Target, a bacterial histidine kinase: MLKDLVGDDGRVGRKIAAIERNIDRASRIARELLHFSREKEAALEPISINQVLTSALNLLQHQQLSSIVHLNLRDVPAVMGIPWKLEEVFVNLLMNSLDACGEGNRIEVTTSCAGNRVVVVIADTGHGIDQEQLGKVFDPFFTTREIGKGTGLGLSVCHNIVKQHGGDIELKSSKEKGTQVTVSFPEVADEN

Starting design, a 63-residue minibinder: LNIENLKKMEFDGYRLYMEDADGDEETIDLSDMDEDSEIYKKLRRLMFFIFRLFQRLMAERAQ

Computed backbone of the complex, before any changes:
Amino acid sequence: MLKDLVGDDGRVGRKIAAIERNIDRASRIARELLHFSREKEAALEPISINQVLTSALNLLQHQQLSSIVHLNLRDVPAVMGIPWKLEEVFVNLLMNSLDACGEGNRIEVTTSCAGNRVVVVIADTGHGIDQEQLGKVFDPFFTTREIGKGTGLGLSVCHNIVKQHGGDIELKSSKEKGTQVTVSFPEVADEN
Amino acid sequence: LNIENLKKMEFDGYRLYMEDADGDEETIDLSDMDEDSEIYKKLRRLMFFIFRLFQRLMAERAQ
């Protein structure tokens, strides 16, 4: 896969430049739209992470979704958040896993409570992420050029939204062994 | 193209079209890229994310 992208000619250099321009334009647009969204929405509300995950799955409408995705959603407390933003996080993470998976691979989605946090784990058995790229996908000073190699664009946006919600996002991956993304949020102190 | 004043956005899976309130237009088009590349797939997904985000913003403004 990466070997095909790197090529060996000046033609590869011109194709990379065109791809970088498109990624830069798309990334700028996404950041600006997200910025306006953030300023407009000041109110957080108690939400069910399980309901948001279910809504995200319904939006994907992937033909093989039910055969690839396996759910283990436990009863968890509410999280203070903006429902549609968290929905977009989960849509993005699930699409990343679906894109990494081929025939015979699977995705497992788990929710649980650990201490005072609601924890979501999305784990796939897909092709994984190169260790060199893995260290850079969440770096706030990471250039759009490096993010623009594909993997980091959706994760950078997810990182911003998760942090806006007081949460944390962590990624574990190795090439050919799959990817695990762990997202956690503070639970609401009330009994729901 | 002024992102703050976007009034219209269309996405057909390969082309993301945008128009602002002043009538300025911009399009991101994937037709020249290798459909099997991981970069193509990820850029297409970023464009889909942009489209959904815009739809959410317009729905909120209508309220």

The site was largely helical. The binder's helix lay against a hydrophobic patch including target A26, I29, A30 and L33, and reached the acidic target residues E87, E88 and D99, while its third strand ran past target N22 and R25. All structures, and all gains or losses in binding, were computed rather than measured. Each variant was compared with the template, the best design up to that point.

## Variant 1: E26R and L46N

Binder E26, in the third strand, formed a salt bridge with target R25, and the helix residue L46 touched target A26 and L153. Mutating both gave a far poorer predicted binder, with no reliable pose. Facing positive charges and an amide in a nonpolar pocket were both plausible causes.

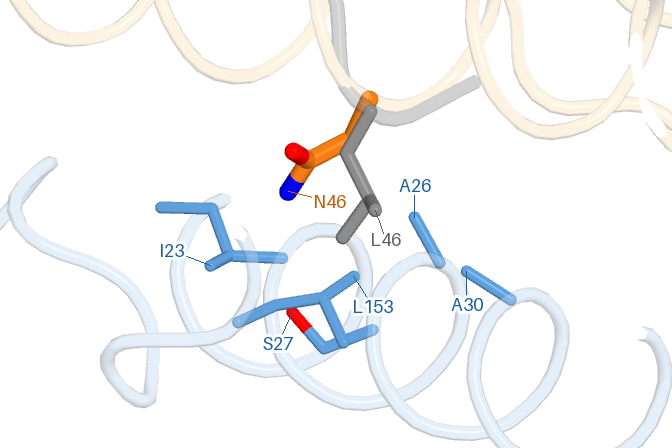
L46N near target A26, A30 and L153, with the old side chain gray, the new one orange and target residues blue. The close-ups each come from a single predicted structure, whose polar contacts are dashed; only those that persist from model to model count as bonds in the text.

## Variant 2: R45S

R45, on the binder helix, touched target M95, hydrogen-bonded to N96 and paired with D99. Serine came out behind in the prediction, and the binder could not be placed with confidence. Serine probably lacked the reach and charge for these contacts.

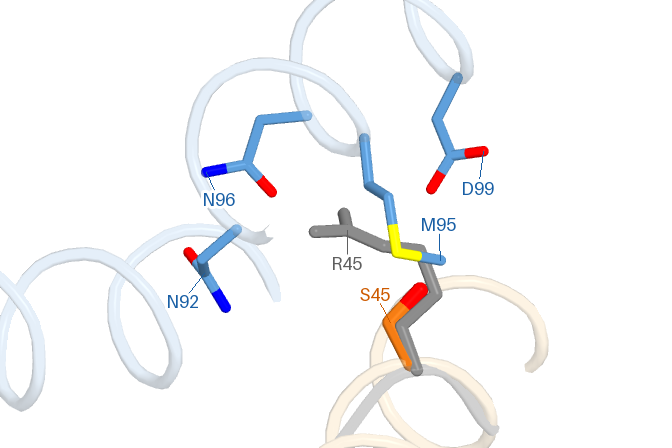
R45S, laid onto the template's pose, with target M95, N96 and D99.

## Variant 3: R56I

Further along the helix, R56 rested on target W84 and formed a salt bridge with target E87. Isoleucine was predicted to diminish binding. No dependable pose emerged, but a short, branched hydrocarbon presumably could not replace arginine's long reach and polar tip.

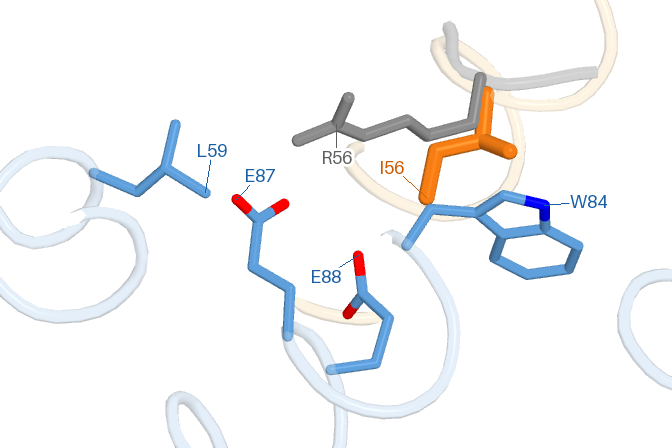
R56I with target W84, E87 and E88.

## Variant 4: L46F and F51L

Both mutations lay in the binder helix, where L46 touched target A26 and L153 and F51 had no consistent partner. The pair came out ahead in the prediction and entered the template. F46 kept both contacts and added target S27, G154 and V157, while L51 stayed off the interface. The ring may have filled the space around these small residues better, although neither mutation was tested alone.

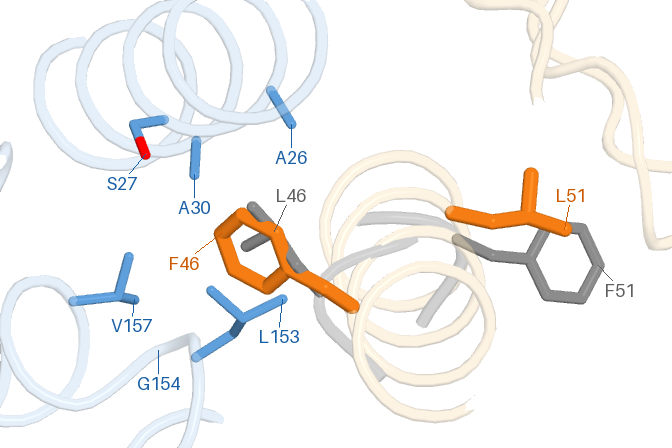
L46F and F51L, with target A26, S27, L153, G154 and V157.

## Variant 5: R45E

This mutation reversed the charge of binder R45, which touched target M95 and paired with D99. The variant was expected to be a weaker binder. E45 lost both partners and met target Q63 instead. Together with R45S, this suggested a need for a positive charge near target D99.

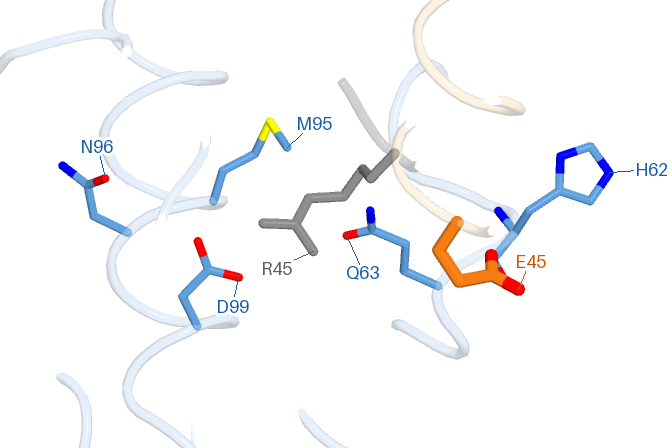
R45E with target Q63, M95 and D99.

## Variant 6: I3V

I3, in the binder's N-terminal loop, touched target I29, E32, L33 and F36. Valine was predicted to boost binding and was carried forward. V3 retained only target E32 and L33, but binder K42 gained target D99, R45 moved from target M95 to L98, and F46 gained target A30. The smaller residue may have let the helix settle differently; its own contacts did not explain the gain.

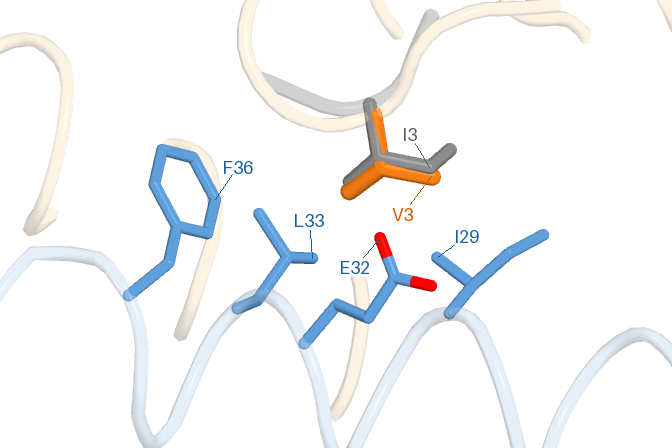
I3V, with the previous binder laid onto the new pose, beside target I29, E32, L33 and F36.

## Variant 7: L6E and L53F

The binder loop residue L6 only grazed target L33, whereas L53, on the helix, sat among target A30, L33, L34 and L59. The double mutant fell far behind in the prediction and had no trustworthy pose. The ring may have crowded a snug pocket, or the glutamate may have been ill suited to nonpolar surroundings.

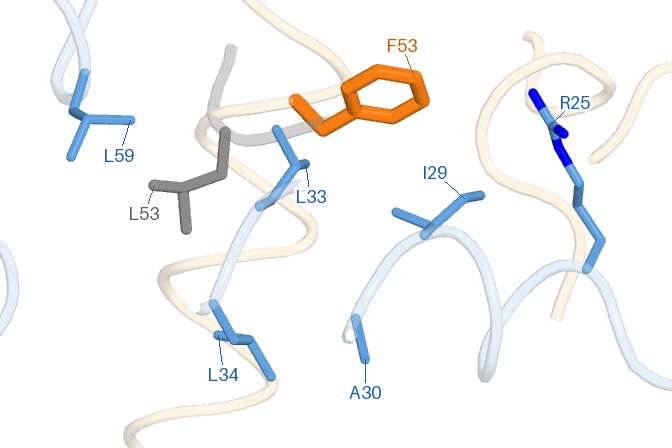
L53F with target A30, L33, L34 and L59.

## Variant 8: Q55R

Q55, on the binder helix, made no lasting contact with the target. Arginine gave a poorer predicted binder. R55 also found no partner, while binder R45 slipped from target L98 back to M95 and F46 lost target A30 and M95. Any effect was apparently indirect.

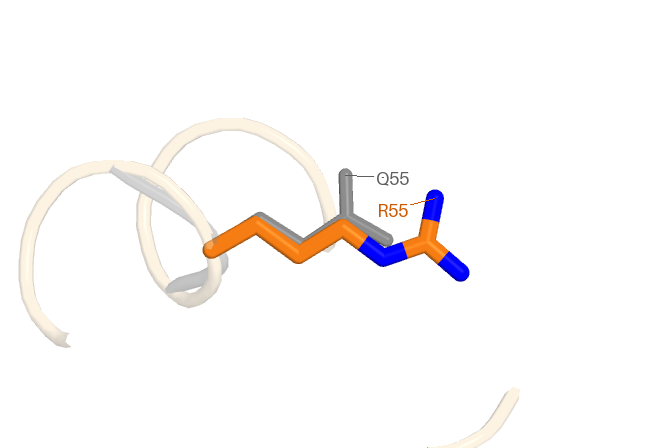
Q55R, with the template laid onto the new pose and no target residue close enough to draw.

## Variant 9: T27I and K42Q

Binder T27, in the third strand, made a backbone hydrogen bond to target R25, and the helix residue K42 lay against target D99. Together, the mutations were predicted to diminish binding. I27 kept the hydrogen bond, but the pose shifted and Q42 touched target L153 instead. Removing a positive charge beside D99 may have contributed.

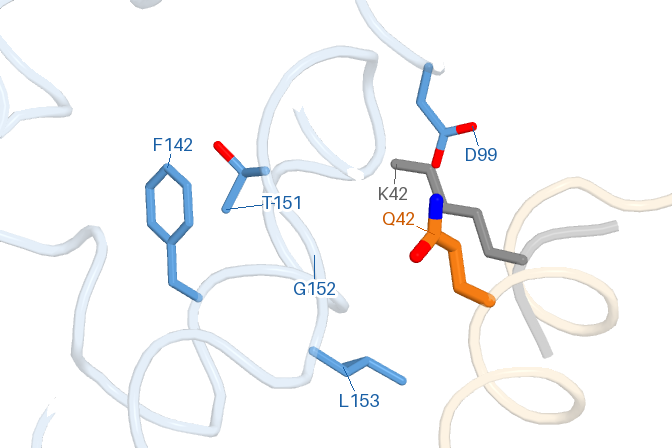
K42Q with target D99, T151 and L153.

## Variant 10: T27I

Here only binder T27, with its backbone bond to target R25, was changed. This variant was also expected to be a weaker binder, so the strand mutation was unfavorable by itself. The bond survived, while binder F46 lost target M95 and F49 lost target L59. The local contacts offered no clear explanation.

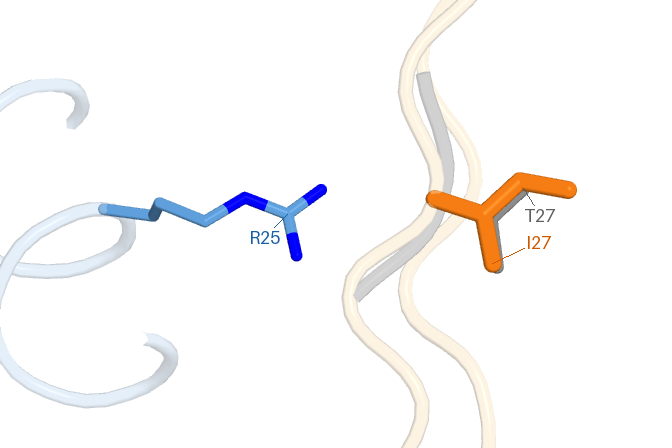
T27I, with the template laid onto the new pose, beside target R25.

## Variant 11: I39L

I39, early in the binder helix, brushed target I19 and I23. Its isomer leucine came out behind in the prediction. L39 packed against target I19 and I147, but the pose moved and binder F46 lost target A30 and M95. Better contact at the edge may have cost packing at the center.

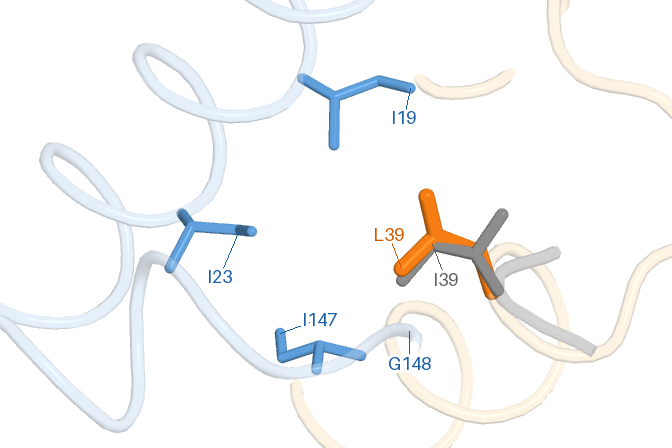
I39L with target I19, I23 and I147.

## Variant 12: R56K

In this template, binder R56 touched target L59 and paired with E87, close to the like-charged target R38. Lysine was predicted to diminish binding sharply. K56 kept the salt bridge and touched target W84, but both it and binder L53 lost target L59. Charge alone therefore seemed insufficient, and arginine's length and flat guanidinium group probably mattered.

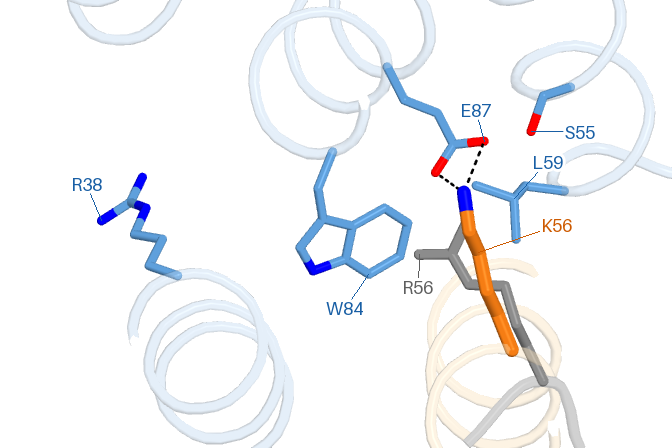
R56K with target R38, L59, W84 and E87.

## Variant 13: L43M

L43, on the binder helix, touched only target I23. Methionine produced a better predicted binder and joined the template. M43 reached target N22 as well as I23, with no other contacts changing. Its longer, flexible chain probably extended the packing without displacing the helix.

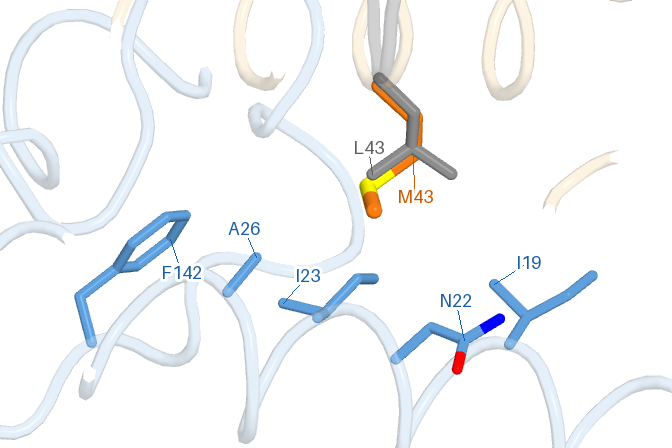
L43M with target I19, N22 and I23.

## Variant 14: K42Q

Binder K42, still against target D99, was now mutated alone. Glutamine left the variant behind in the prediction. Q42 turned to target G150 and L153, the pose shifted, and binder F46 lost target A30 and M95. As in variant 9, lysine's attraction to D99 may have helped position the helix.

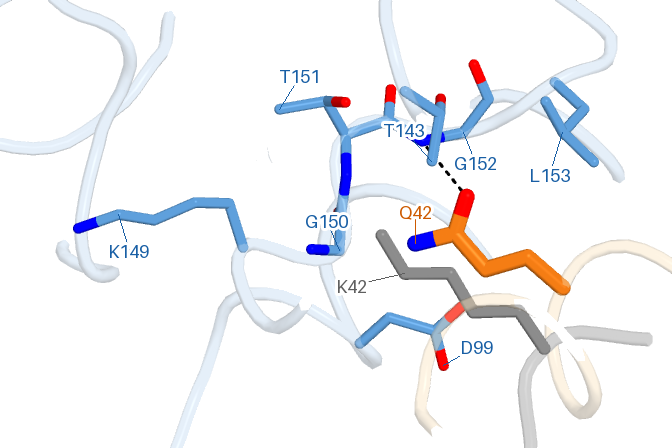
K42Q with target D99, G150 and L153.

## Variant 15: D29L and R56L

Binder D29, in the third strand, made a backbone hydrogen bond to target N22, while R56 engaged target L59 and E87. With leucine at both positions, the variant was expected to be a much weaker binder. L29 kept its bond, but L56 touched only target E88 and the pose shifted. Losing arginine was the likelier cause, given the earlier mutations there, though D29L was not tested separately.

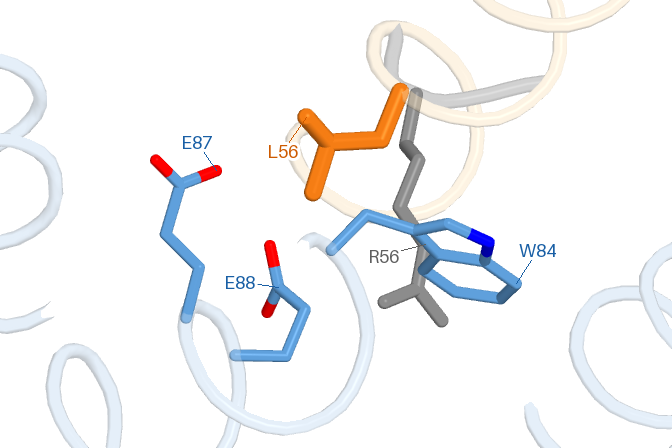
R56L, with the template laid onto the new pose, near target W84, E87 and E88.

## Final design and target preferences

Variant 13, carrying I3V, L43M, L46F and F51L, was the best overall. It came out far ahead of the starting design in the prediction, with a confidently modelled interface.

Final sequence: LNVENLKKMEFDGYRLYMEDADGDEETIDLSDMDEDSEIYKKMRRFMFFILRLFQRLMAERAQ

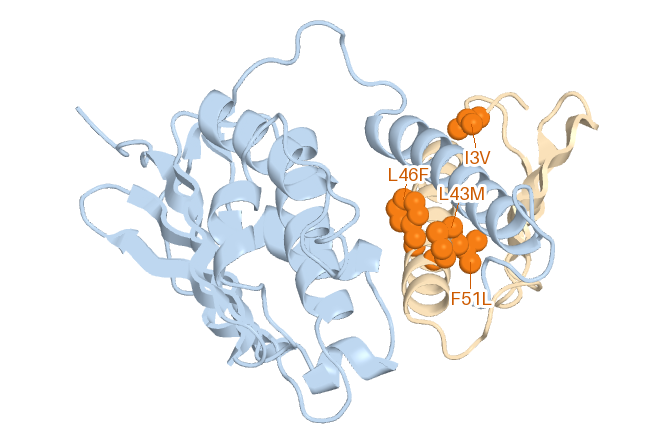
The final complex, with the target pale blue, the binder pale orange and side chains that differ from the start as orange spheres.

The predictions favored a hydrophobic helix face at the center. Binder F46 covered target A26, S27, A30 and M95, and L53 sat among target A30, L33, L34 and L59. Binder F49 and I50, never mutated, completed this core. Flexible methionine was preferred at binder position 43, against target N22 and I23, and the smaller valine at position 3, against target E32 and L33.

Positive side chains were favored on either side of the core: binder K42 and R45 at target D99, and specifically arginine at binder position 56, by target L59 and E87. The third strand added a backbone bond from binder D29 to target N22.

The predictions argued against removing those charges, replacing R56 even with lysine, and making T27I, I39L or Q55R. Asparagine at binder position 46 and phenylalanine at 53 also looked risky, although each was tested only alongside another mutation.